# Design review of a minibinder against an archaeal DUF434 protein

The target is a DUF434 domain-containing protein from Archaea.

Target sequence: MNLRDAALDIRYLLDRGYPQKGAVEFVCNHYRLNEESRYLLSRAVLSYEVSEKRKAKFLPCDKIKGNSIIIDGYNILIGMESIIEKKAYLCDDGVIRDIKGVFSNYKVSESTEAAIEQILHFLKESSPDYVCILLDSKISKSGLLARTLREKIRYAGLRGDARTSDNVDYDLKNSRYIVASSDGVIIDAAEKVVNFLYCIVSRSKYLESGVVRKLSYINDPNSGS

Starting binder sequence: MDFRGYFLVFYKKFTLDGKEYSLLVLENSEAEEGYDDYQVIIYPSSQGIYSKDRKVFFVRVRR

The predicted pose of the binder on its target:
Amino acid sequence: MNLRDAALDIRYLLDRGYPQKGAVEFVCNHYRLNEESRYLLSRAVLSYEVSEKRKAKFLPCDKIKGNSIIIDGYNILIGMESIIEKKAYLCDDGVIRDIKGVFSNYKVSESTEAAIEQILHFLKESSPDYVCILLDSKISKSGLLARTLREKIRYAGLRGDARTSDNVDYDLKNSRYIVASSDGVIIDAAEKVVNFLYCIVSRSKYLESGVVRKLSYINDPNSGS
Amino acid sequence: MDFRGYFLVFYKKFTLDGKEYSLLVLENSEAEEGYDDYQVIIYPSSQGIYSKDRKVFFVRVRR
Repeated sequence: MNLRDAALDIRYLLDRGYPQKGAVEFVCNHYRLNEESRYLLSRAVLSYEVSEKRKAKFLPCDKIKGNSIIIDGYNILIGMESIIEKKAYLCDDGVIRDIKGVFSNYKVSESTEAAIEQILHFLKESSPDYVCILLDSKISKSGLLARTLREKIRYAGLRGDARTSDNVDYDLKNSRYIVASSDGVIIDAAEKVVNFLYCIVSRSKYLESGVVRKLSYINDPNSGS
Repeated sequence: MDFRGYFLVFYKKFTLDGKEYSLLVLENSEAEEGYDDYQVIIYPSSQGIYSKDRKVFFVRVRR
């Protein structure tokens, strides 16, 4: 398994304008990588141009203070669970993401409550004017989770709401609030966006201790490859 | 209580006398050199870490 070499090859192809799906498939077949590694590489490796465009778009973490924030609820919750479980990766665009194999059999666990409390702690520390957490209405028990989140927001003394939406992606893309999401399509389309999970992790020493994993070449994403 | 600089390092649910509680351990990223600082928060699971019924303990461990 040559995960680092595969990442470098994919990055090279993407930087030359090859389409991502084809580049990942070709390189992963060459190295005979397993499904988990293929999923990781498909999410973690991006062209320099895409990565730098997203990094330049992210608002500073302290911009949350005094502003309204809208949160891609399940996306951020699953990402935070992965961070707590030490199964998250820092991607080329600076975004922290989980890998598919980790969540394919995922069930609600003790880490779900811990993830919620860490998110709420960060929100309270950040002092937003208003928080909206959107949950996909098509996910089982999303209404119950929305009620739970509303109660926890109130207990934290935050102004905000948590609710279901029939089209979370549309609501996020069209919001004038600061958007919190790790989904590249939403990041690219949103008017204002913050690298929410990175903001949480960067305030601790755990980024360097392996709480969030990196592919070895990511240490300097601006090095020119 | 201000949890600035703290990050979750451990969590557990438990039941006591038929009521569900949660235990969270937060580590201070800004601890003095030579020490690890923790806050341990025990609270009713339904209410979260900002519950008025929470118990908070401060723990310092020499590295």

All structures and binding effects described here come from computation, and none has been measured.

## The binder's loops and neighbouring strands

The first candidate changes two binder loop residues, Phe3 to Met and Ile49 to Leu, and predicted binding is essentially unchanged. The starting binder has no reliable placement on the target, so there are no earlier contacts to compare. Here, Met3 lies against target His121 and Leu49 against target Glu117, each also forming a backbone hydrogen bond to its partner. These contacts bring no clear benefit, and the starting sequence remains the working design.

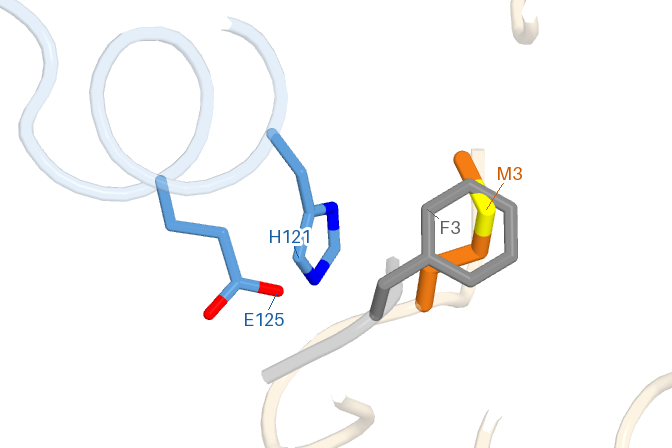
Binder Phe3 to Met near target His121 and Glu125, with the old side chain in gray, the new one in orange and target residues in blue. Only one of the repeated predictions is pictured each time, with dashes for its possible hydrogen bonds; the text counts only contacts that most of the models share.

Ser46 to Asn, in a binder loop, leaves predicted affinity about where it was. One neutral polar side chain replaces another, and the model cannot place either version with confidence.

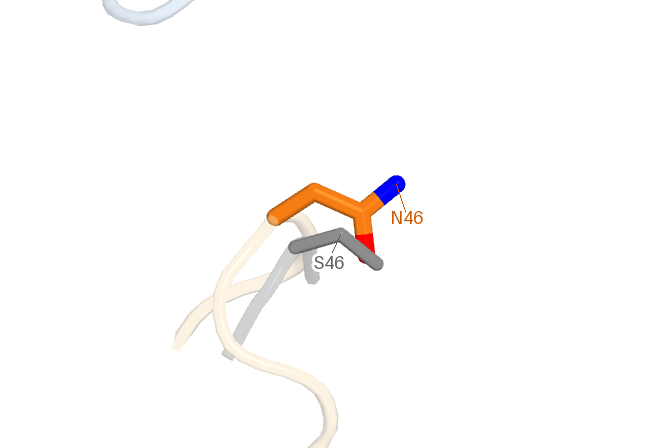
Binder Ser46 to Asn, with no target residue near enough to draw.

With the loop substitution Arg4 to Lys, the binder is about as likely to bind, by the model. Lys4 rests against target Glu125, a reasonable neighbour for a positive side chain, but arginine offers the same charge. The substitution is not kept.

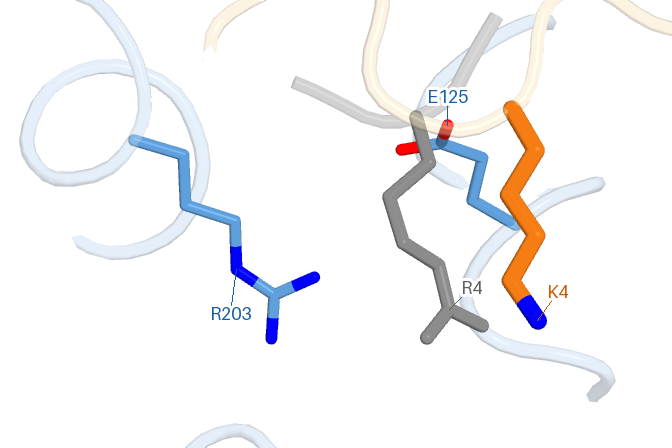
Binder Arg4 to Lys beside target Glu125 and Arg203.

Pairing Arg4 to Val with Ser22 to His, in the binder's second strand, is predicted to impair binding. The pair removes a positive charge and puts a ring in place of a small hydroxyl side chain. Without a dependable pose, the loss cannot be traced to either.

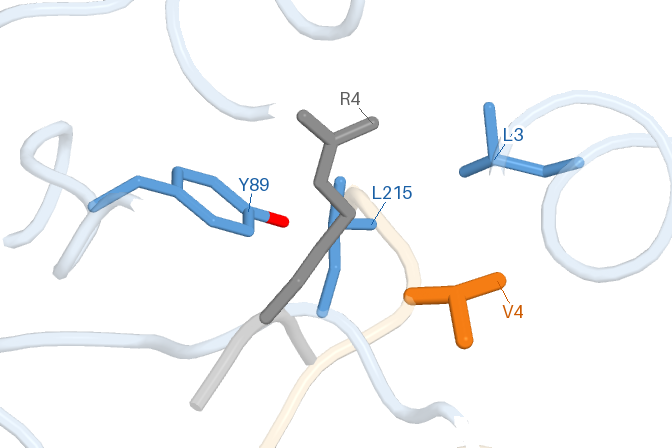
Binder Arg4 to Val near target Leu3, Tyr89 and Leu215, with the old binder overlaid on the new pose.

Lys13 to Arg, in the binder's first strand, makes no appreciable difference to predicted binding. The charge is conserved, and the binder's placement stays uncertain.

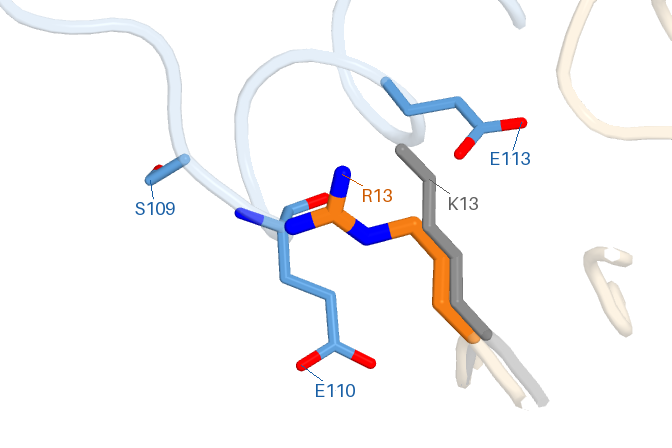
Binder Lys13 to Arg alongside target Ser109, Glu110 and Glu113.

The next candidate combines Tyr6 to Thr in the first strand with Gly48 to Arg and Ile49 to Asn in a loop, and predicted affinity falls. The binder gives up two sizeable hydrophobic surfaces and a flexible glycine, but no trustworthy contacts show which matters.

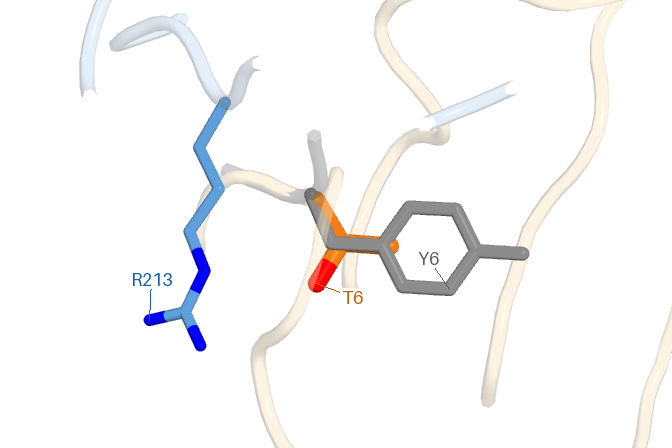
Binder Tyr6 to Thr near target Arg213, with the old binder superimposed on the new pose.

Ser22 to Thr in the second strand, together with Arg54 to Pro in a loop, reduces predicted binding. Threonine adds a branch and proline restricts the backbone, so either might disturb the binder, though the unresolved pose leaves this a guess.

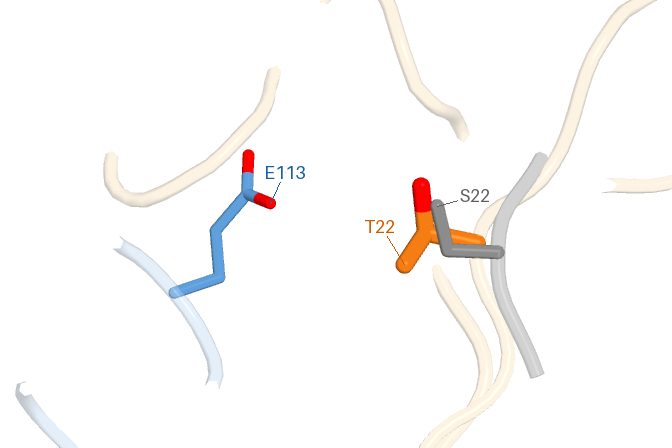
Binder Ser22 to Thr near target Glu113, with the old binder laid over the new pose.

Back at binder position 46, Ser46 to Lys leaves predicted binding effectively unchanged. A positive charge settles the placement no better than asparagine does.

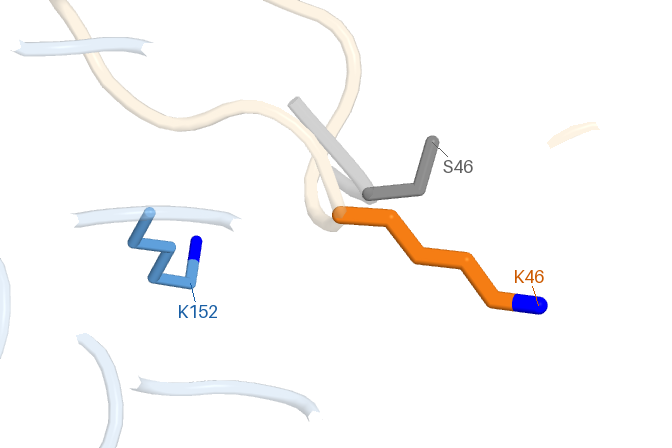
Binder Ser46 to Lys next to target Lys152.

Phe3 to Lys in the N-terminal loop, with Val9 to Leu and Lys12 to Asp in the first strand, makes the binder less likely to bind, by the model. An aromatic group becomes charged and another charge is reversed, but no reliable pose explains the result. The working design is still the starting sequence.

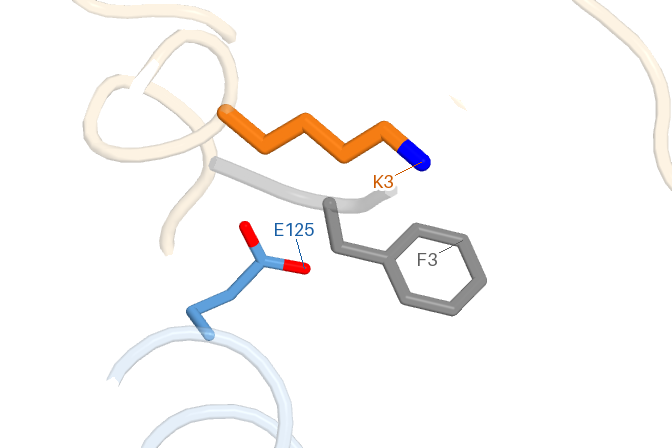
Binder Phe3 to Lys near target Glu125, with the old binder aligned to the new pose.

## The binder's strands and the target helix around Glu117

When binder Phe3 to Met is combined with Leu8 to Ile in the first strand, predicted binding is improved, and this candidate becomes the working design. The previously uncertain binder now has a defined position. Met3 again lies against target His121 and makes a backbone hydrogen bond to it. Ile8 sits against target Ala114 and Gln118, with a backbone hydrogen bond to target Tyr206.

Isoleucine branches close to the backbone and favors strand geometry, which may help present the strand to the helix. Met3 makes the same contacts in the first candidate without a gain, which points toward Ile8, but neither substitution is tested alone.

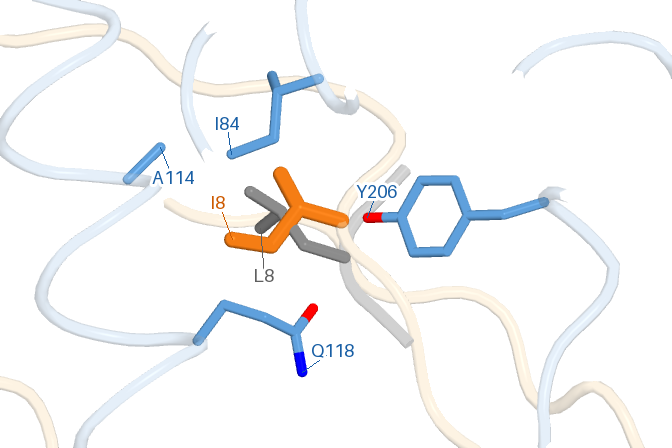
Binder Leu8 to Ile among target Ile84, Ala114, Gln118 and Tyr206.

Leu24 to Ala, Tyr43 to Phe and Val59 to Ile alter the binder's second, third and fourth strands, and predicted affinity rises. All three are carried forward. Leu24 touches target Ala114 and Glu117, whereas Ala24 makes no lasting contact. Phe43 keeps the tyrosine's packing against target Glu117, so that contact does not need the hydroxyl. Position 59 has no persistent target partner in either form.

Elsewhere, binder Phe7 gains contact with target Ile200, and binder Ile8 with target Glu117. Binder Tyr11 leaves target Ser111 and forms a hydrogen bond to target Glu113, while binder Ser22 loses its own bond to that glutamate. Less bulk at position 24 may let the sheet settle differently against the helix, although the gain belongs to the three substitutions together.

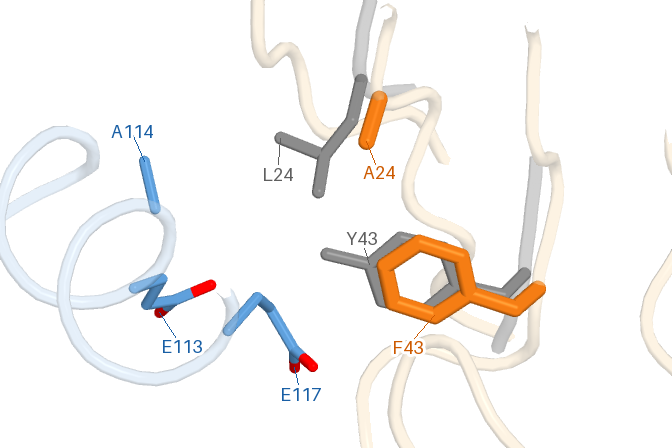
Binder Tyr43 to Phe and Leu24 to Ala opposite target Glu113, Ala114 and Glu117.

## The surface around target Gln118 and His121

A candidate carrying Met3 to Phe, Val9 to Pro and Tyr50 to Phe is predicted to impair binding severely, and is set aside. In the working design, the binder's loop residue Tyr50 forms a hydrogen bond to target His121 and nestles against target His121, Lys124 and Ala156. Binder Met3 also engages that histidine, while binder Val9 only grazes target Tyr206. After the substitutions, the model no longer finds a convincing pose.

Phe50 lacks the tyrosine's hydrogen-bonding hydroxyl, and Pro9 removes a backbone amide hydrogen and may distort the first strand. Either could contribute, as could the return of Phe3.

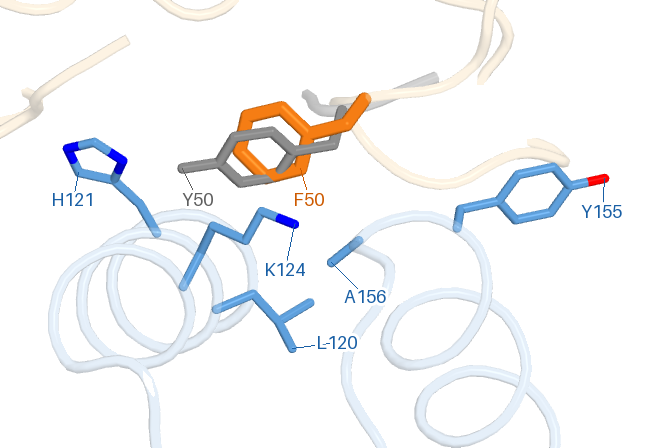
Binder Tyr50 to Phe among target Leu120, His121, Lys124, Tyr155 and Ala156, with the variant overlaid on the earlier design's pose.

With binder Ile8 to Arg, Phe43 to Leu and Gly48 to Asp, predicted affinity falls sharply, so the working design stands. Before the change, Ile8 fits against target Ala114, Glu117 and Gln118 and makes a backbone hydrogen bond to Gln118. Phe43 leans on target Glu117, and Gly48 brushes target Glu117 and Lys152. The candidate has no dependable placement.

A long, charged arginine probably fits poorly where a compact hydrophobic residue sits. Aspartate may be repelled by target Glu117, and leucine lacks the flat face of a ring. These possible costs cannot be separated here.

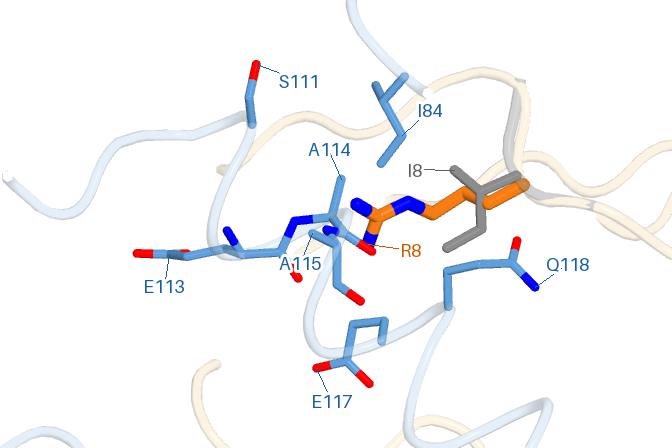
Binder Ile8 to Arg near target Ile84, Ala114, Glu117 and Gln118, with the variant superimposed on the earlier design's pose.

## The helix near target Glu113 and Ala114

Tyr11 to Ile in the binder's first strand, with the loop substitutions Glu30 to Lys and Ile49 to Leu, is predicted to improve binding. All three enter the working design. Ile11 gives up the tyrosine's hydrogen bond to target Glu113, keeps packing against target Glu113 and Ala114, and also reaches Glu117. Lys30 loses the glutamate's marginal contact with target Arg203. Leu49 retains the backbone hydrogen bond and packing with target Glu117, but not the contact with His121.

Binder Ser22 regains its hydrogen bond to target Glu113, and binder Gly5 replaces Arg4 in making a backbone hydrogen bond to target Glu125. Binder Asp2 no longer sits close to that like-charged glutamate, and Met3 stops packing against target His121. Relieved repulsion and a closer fit at position 11 are plausible reasons for the gain, but no single substitution can be credited.

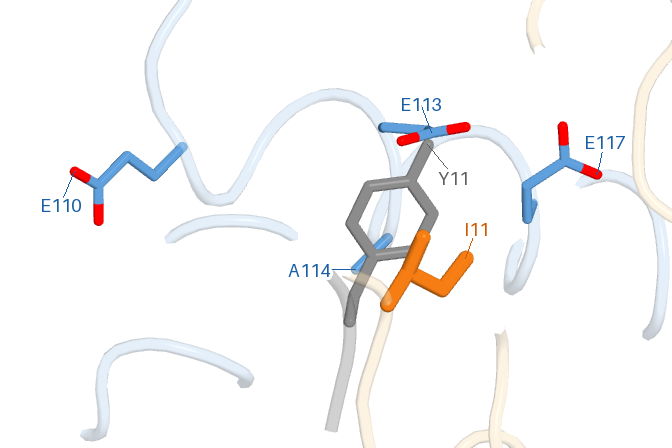
Binder Tyr11 to Ile facing target Glu110, Glu113, Ala114 and Glu117.

Binder Ile11 to Ala, made alone, raises predicted affinity and is kept. Alanine still touches target Glu113 and Ala114 but no longer reaches Glu117. Meanwhile, binder Ile8 gains packing against target Ala114 and His121, and binder Ser22 against target Glu113. This gain can be assigned to one substitution. The likely reason is that a methyl group is enough here and leaves room for neighbouring residues to approach the helix.

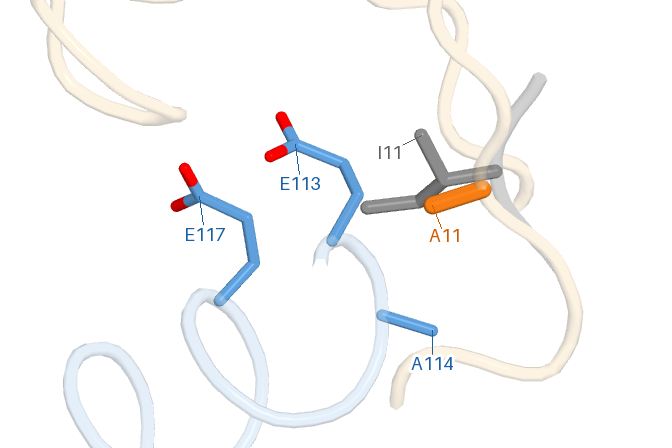
Binder Ile11 to Ala beside target Glu113, Ala114 and Glu117.

## The interface as a whole

The Ala11 candidate is the best design overall, with a confidently modelled interface and greatly improved predicted binding relative to the start. It carries Phe3 to Met, Leu8 to Ile, Tyr11 to Ala, Leu24 to Ala, Glu30 to Lys, Tyr43 to Phe, Ile49 to Leu and Val59 to Ile.

Final binder sequence: MDMRGYFIVFAKKFTLDGKEYSLAVLENSKAEEGYDDYQVIIFPSSQGLYSKDRKVFFIRVRR

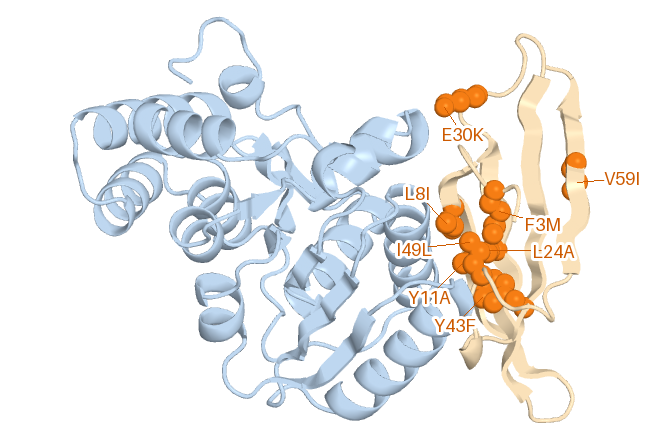
The whole final complex, with the target in pale blue, the binder in pale orange and side chains that differ from the start as orange spheres.

The predictions favor a binder whose first strand lies closely along the target helix from Glu113 to Glu125. A compact, branched hydrophobic residue suits binder position 8, against target Ala114, Glu117, Gln118 and His121. A small side chain suits position 11, the best-isolated finding, and possibly position 24. Binder Ser22 supplies a hydrogen bond to target Glu113, and Phe43 an aromatic face against target Glu117. Binder Phe7 and Val9 extend the interface to target Tyr206.

In the loop, the favored design keeps binder Tyr50, which both packs against and hydrogen-bonds to target His121, while Ser45 and Gln47 meet target Lys152 and Tyr155. Backbone hydrogen bonds from binder positions 3, 5, 6, 8, 9, 45 and 49 suggest that preserving main-chain shape matters alongside side-chain choice.

The predictions argue against bulk at binder position 11. They also caution against arginine at 8, proline at 9, leucine at 43, aspartate at 48 and loss of the hydroxyl at 50, though each of those warnings rests on a candidate with several substitutions.